The target was AlpA, a prophage CP4-57 regulatory protein from Vibrionaceae, or possibly one domain of it. The site was a mostly helical surface with nonpolar and acidic patches, and the binder was a 121-residue nanobody, numbered sequentially rather than by an antibody scheme. Every structure and outcome here was computed, with no binding measurements behind them.

Target sequence: MFLSSPQSSLLRSAQAASVLGVSKATLYKHIQMGILPASIKMGPGSVAWLESELDAVISARIAGYSESDIKELVSQITAQRKLSFKEAK

Starting nanobody: QVQLVESGGGLVQPGGSLRLSCAASGITGTINIAGWYRQAPGKQRELVARSLSADRTKYADSVKGRFTISRDNDKSTVYLQMNSLKPEDTAVYYCNILSYSYVDGSYSFSWGQGTQVTVSS

Each design was made from the incumbent, meaning the best design so far, and compared with it. Mutations were always in the nanobody.

## Design 1: L98->Y

L98, in CDR3, rested against the target's L73. The prediction was that L98->Y would compromise binding. No reliable pose emerged, perhaps because a large ring with a hydroxyl did not fit a space suited to leucine.

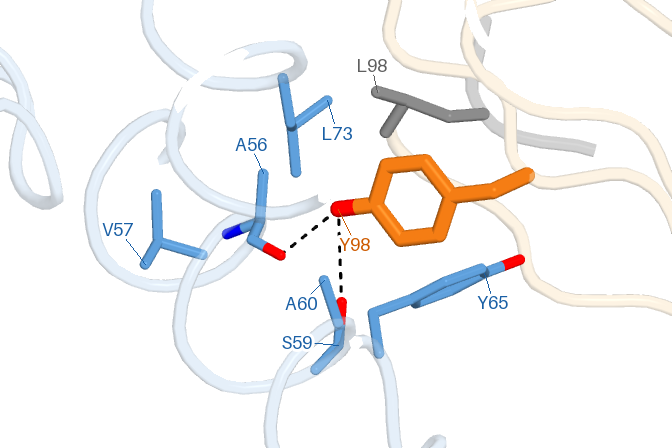
L98->Y near target A56, A60, Y65 and L73, with the old side chain gray, the new one orange and target residues blue. In every panel, a dashed line is a polar contact in that particular model; some don't hold up in repeat predictions, and the text doesn't count them.

## Design 2: G105->L

G105, in CDR3, had no consistent contact with the target. For predicted binding, G105->L was inconsequential. Leucine found no lasting partner either, so its nonpolar surface apparently went unused.

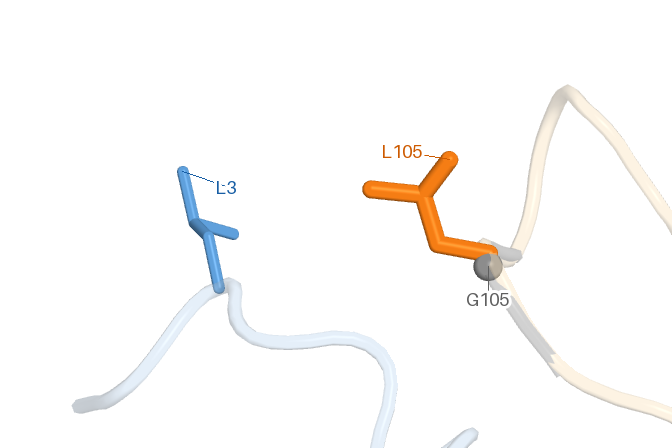
G105->L, shown with target L3.

## Design 3: R50->E

R50, in CDR2, lay against the target's Y65 and formed a salt bridge with its D69. For the R50->E variant, predicted binding deteriorated. The complex could not be placed with confidence, plausibly because the mutation removed the bridge and put a negative charge beside an aspartate.

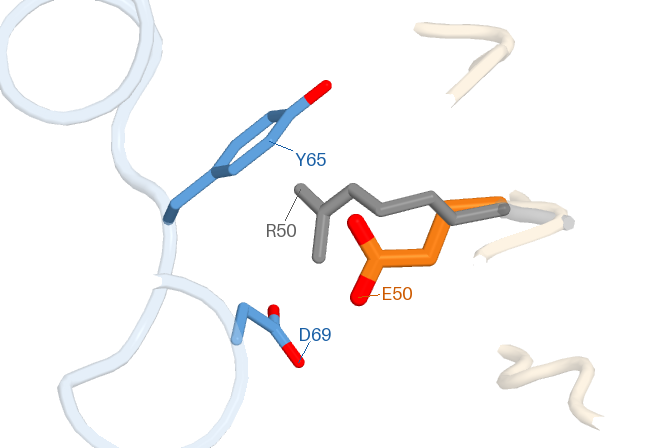
R50->E, shown with target Y65 and D69.

## Design 4: K58->R

K58, also in CDR2, touched the target's D69 and formed a salt bridge with it. When K58->R was modeled, the complex was essentially unaffected. Arginine made the same contacts, suggesting that either positive side chain would serve. Lysine stayed.

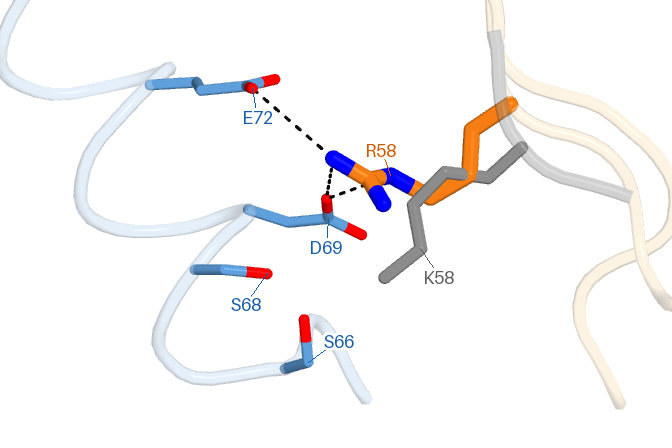
K58->R, shown with target S66, S68, D69 and E72.

## Design 5: D104->Q

D104, in CDR3, only grazed the target's S5 and Q7. The model suggested that D104->Q left affinity about where it was. Glutamine just brushed Q7, so the charge probably counted for little at this edge of the interface.

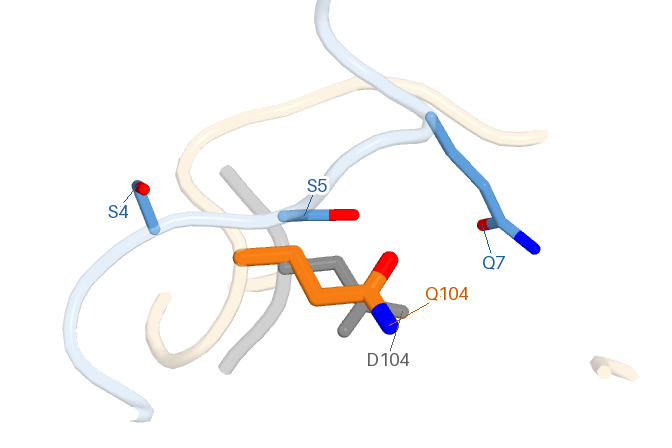
D104->Q, shown with target S4, S5 and Q7.

## Design 6: Y100->L

Y100, in CDR3, leaned on the target's Q80 and hydrogen-bonded to its S84. The Y100->L variant's predicted affinity was about the same as the incumbent's.

The pose shifted, however. Leucine settled against target S52, A56 and I77, with a backbone hydrogen bond to Q80. Nanobody N32 gained a hydrogen bond to Q80, while R56 and L98 picked up packing against target E72 and A56, respectively. In exchange, nanobody K58 lost its packing on D69, and Y107 came away from E53 and I77. The gains and losses seemed to cancel, and tyrosine stayed.

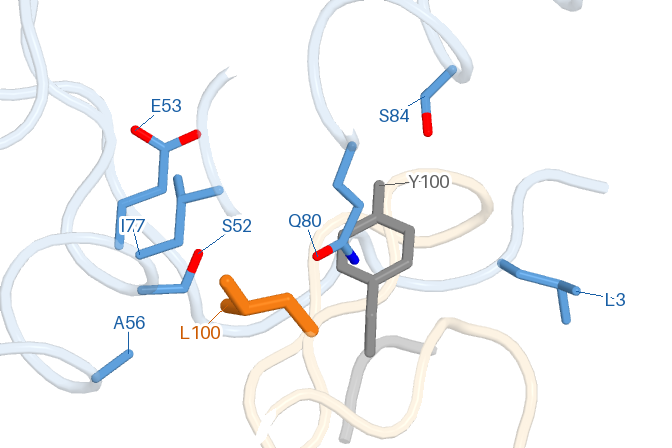
Y100->L, shown with target S52, A56, I77, Q80 and S84.

## Design 7: Y100->T

This mutation replaced the same tyrosine, still engaged with target Q80 and S84. Modeling indicated that Y100->T would weaken binding. There was no dependable pose to inspect. Small, polar threonine may have been unable to supply either tyrosine's reach or leucine's alternative packing.

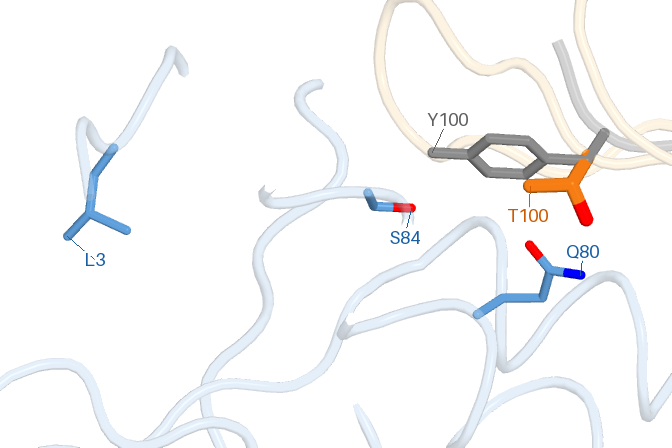
Y100->T, shown with target L3, Q80 and S84.

## Design 8: Y107->W

Y107, in CDR3, sat against the target's E53, I77 and Q80. For predicted binding, Y107->W was beneficial, and this design became the incumbent. Tryptophan kept those contacts, reached target Q76 and added a backbone hydrogen bond to S52. Its broader ring probably covered this stretch of helical surface more fully.

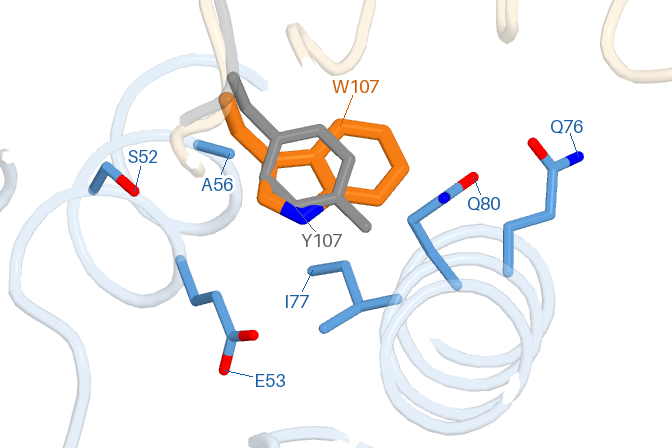
Y107->W, shown with target S52, E53, Q76, I77 and Q80.

## Design 9: L98->Q

L98 still contacted the target's L73 in the incumbent. With L98->Q, computed binding declined. Glutamine kept the L73 contact and even hydrogen-bonded to the backbone of target A56. That bond likely failed to repay the cost of taking an amide out of water and into nonpolar surroundings.

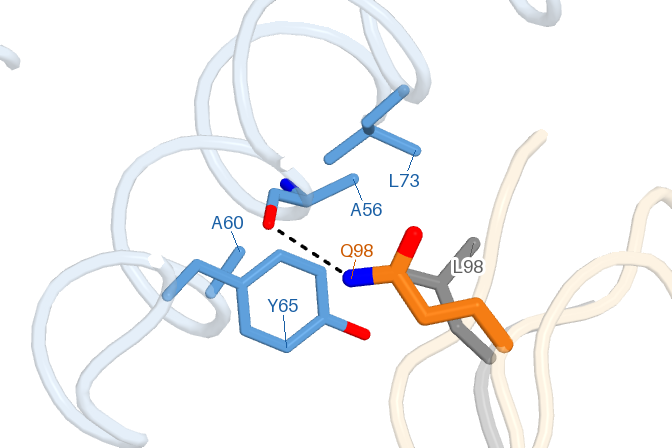
L98->Q, shown with target A56, A60, Y65 and L73.

## Design 10: L52->G

L52, in CDR2, nestled against the target's D69 and E72 and made a backbone hydrogen bond to its Q76. When L52->G was modeled, the complex was destabilized. Glycine held no steady contact. Nanobody R56 gained packing against E72, but K58 lost a hydrogen bond to target S66. Removing the side chain probably both left a gap and loosened the loop.

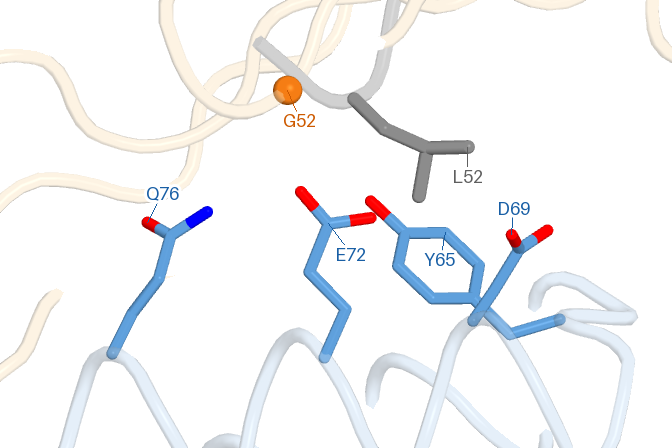
L52->G, shown with target Y65, D69, E72 and Q76.

## Design 11: F109->D

F109, in CDR3, covered the target's S59, A60, A63 and Y65. The model put affinity after F109->D far lower than before. It offered no trustworthy pose. Aspartate presumably gave up the ring's packing while bringing a charge to a largely nonpolar patch with nothing to neutralize it.

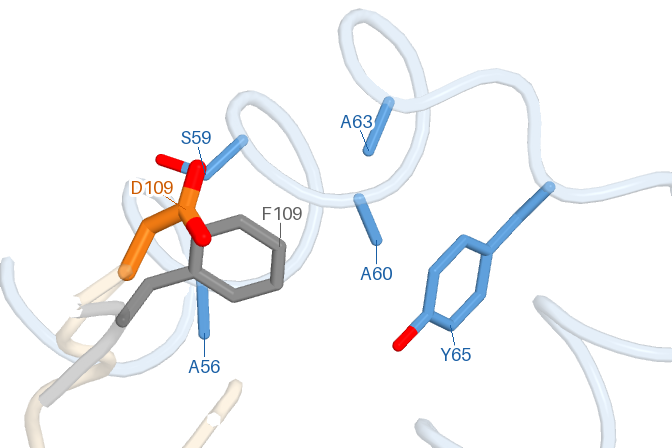
F109->D laid onto the earlier design's pose, with target S59, A60, A63 and Y65.

## Design 12: G35->S

G35, in CDR1, made no regular contact with the target. The G35->S variant's predicted affinity was far higher than the incumbent's, so it took over, carrying W107 along. Serine only skimmed target Y65, and the contacts did not explain so large a gain. It may have steadied the nanobody's own structure, since serine allows fewer backbone conformations than glycine.

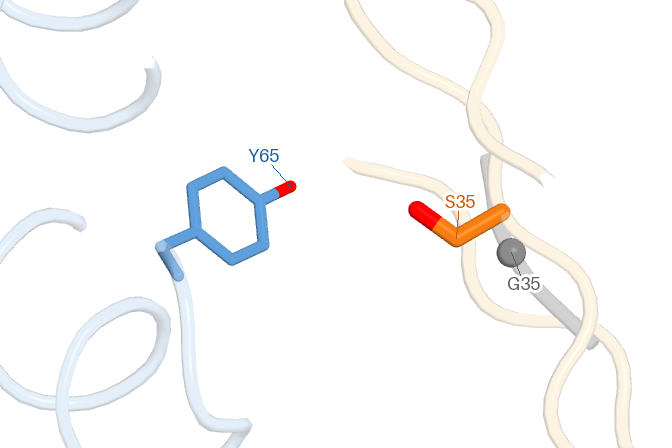
G35->S, shown with target Y65.

## Design 13: F109->Y

In the new incumbent, F109 lay over the target's S59, A60 and A63. F109->Y was predicted to compromise binding. Tyrosine touched S59 and hydrogen-bonded to its backbone, but lost both alanines. Accommodating the hydroxyl may have displaced the ring. Like the aspartate result, this suggested a preference for a wholly nonpolar side chain.

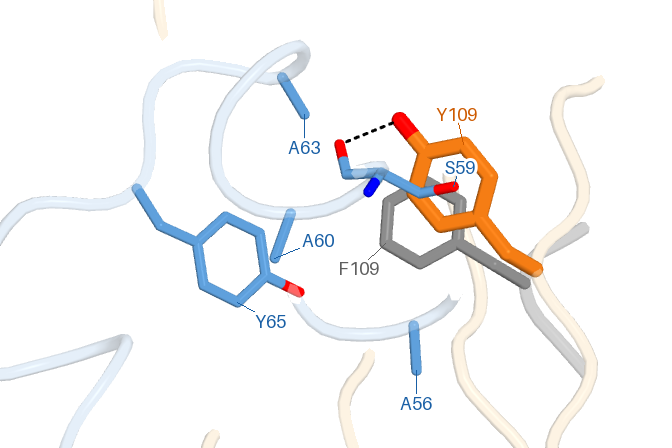
F109->Y, shown with target S59, A60, A63 and Y65.

## Design 14: I33->M

I33, in CDR1, touched the target's Y65, L73 and Q76. In the model, I33->M made little difference to binding. Methionine kept Y65 and L73 and traded Q76 for E72, while nanobody L52 lost its own E72 contact. This looked like an even exchange, and isoleucine stayed.

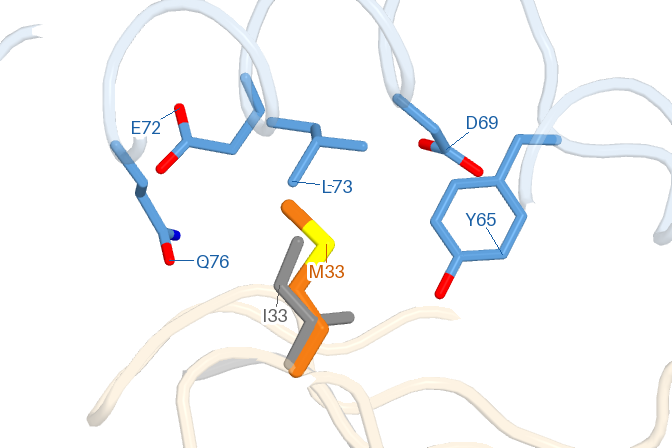
I33->M, shown with target Y65, E72, L73 and Q76.

## Design 15: L98->I

The incumbent's L98 remained in contact with target L73. For the L98->I variant, predicted binding improved, and it became the incumbent. Isoleucine reached target Y65 as well as L73. Nanobody N32 also gained a hydrogen bond to Q76, and W107 gained packing against S52. Considered alongside tyrosine and glutamine, this suggested a spot for a medium-sized aliphatic residue, with isoleucine's branching giving the closer fit.

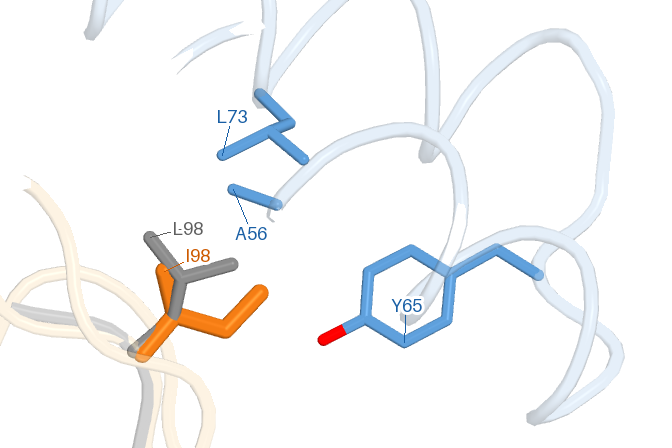
L98->I, shown with target A56, Y65 and L73.

## Design 16: I33->M

With I98 now in place, I33 contacted the target's Y65 and L73. When I33->M was modeled in this background, the complex was about as stable as before. Methionine touched E72 and L73 but left Y65, which instead met nanobody F109 and hydrogen-bonded to N96. Meanwhile, nanobody N32 lost its bond to Q76 and L52 lost E72. The rearrangement apparently brought no net gain, so isoleucine was retained.

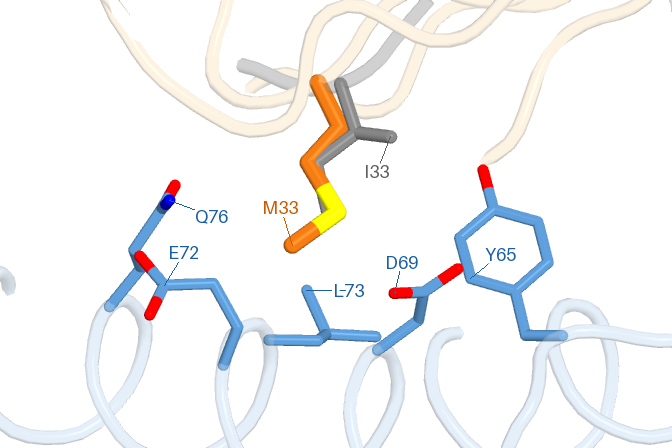
I33->M, shown with target Y65, E72, L73 and Q76.

## Design 17: D104->S

D104 now rested on the target's Q7, and their backbones shared a hydrogen bond. The model suggested that D104->S left affinity roughly unchanged. Serine had no persistent contact, and the bond from nanobody N32 to target Q76 disappeared too. Neither interaction seemed essential, and the incumbent stood.

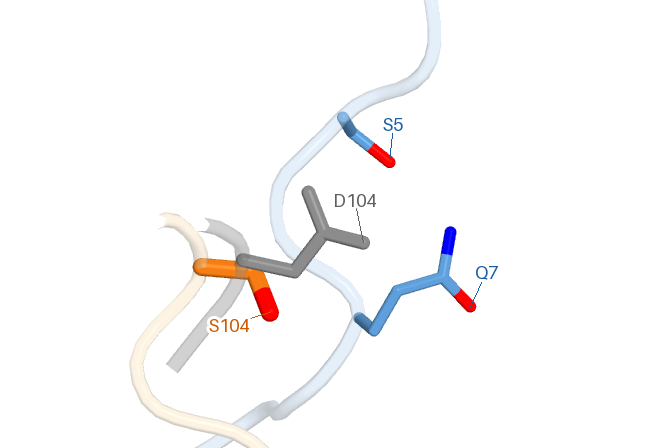
D104->S, shown with target S5 and Q7.

## The overall best design

The best was design 15, carrying G35->S + L98->I + Y107->W. Its interface was confidently modeled, and its predicted binding was far better than the starting nanobody's.

Final nanobody: QVQLVESGGGLVQPGGSLRLSCAASGITGTINIASWYRQAPGKQRELVARSLSADRTKYADSVKGRFTISRDNDKSTVYLQMNSLKPEDTAVYYCNIISYSYVDGSWSFSWGQGTQVTVSS

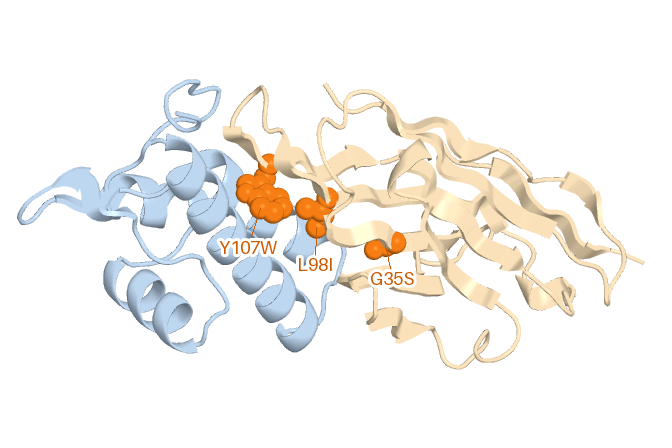
The whole final complex, with the target pale blue, the nanobody pale orange and the side chains that differ from the start as orange spheres.

## What this target wants

The predictions favored nonpolar side chains of the right shape across the middle of the site: isoleucine at nanobody position 98 against target Y65 and L73, phenylalanine at 109 over S59, A60 and A63, and tryptophan at 107 spanning S52, E53, Q76, I77 and Q80. Isoleucine or methionine served at 33, and tyrosine or leucine at 100. Serine was strongly preferred to glycine at 35, despite hardly meeting the target.

Around the target's acidic D69 and E72, the models favored keeping nanobody R50, lysine or arginine at 58, and the bulk of L52. Nanobody R56 also formed a salt bridge to E72, though it was never mutated. Positions 104 and 105 tolerated the changes tried but offered no gain.

The changes predicted to hurt were a negative charge at 50 or 109, tyrosine at 98 or 109, glutamine at 98, and shrinking 52 to glycine or 100 to threonine. At 98 and 109, a new hydrogen bond did not make up for losing a well-fitted nonpolar side chain.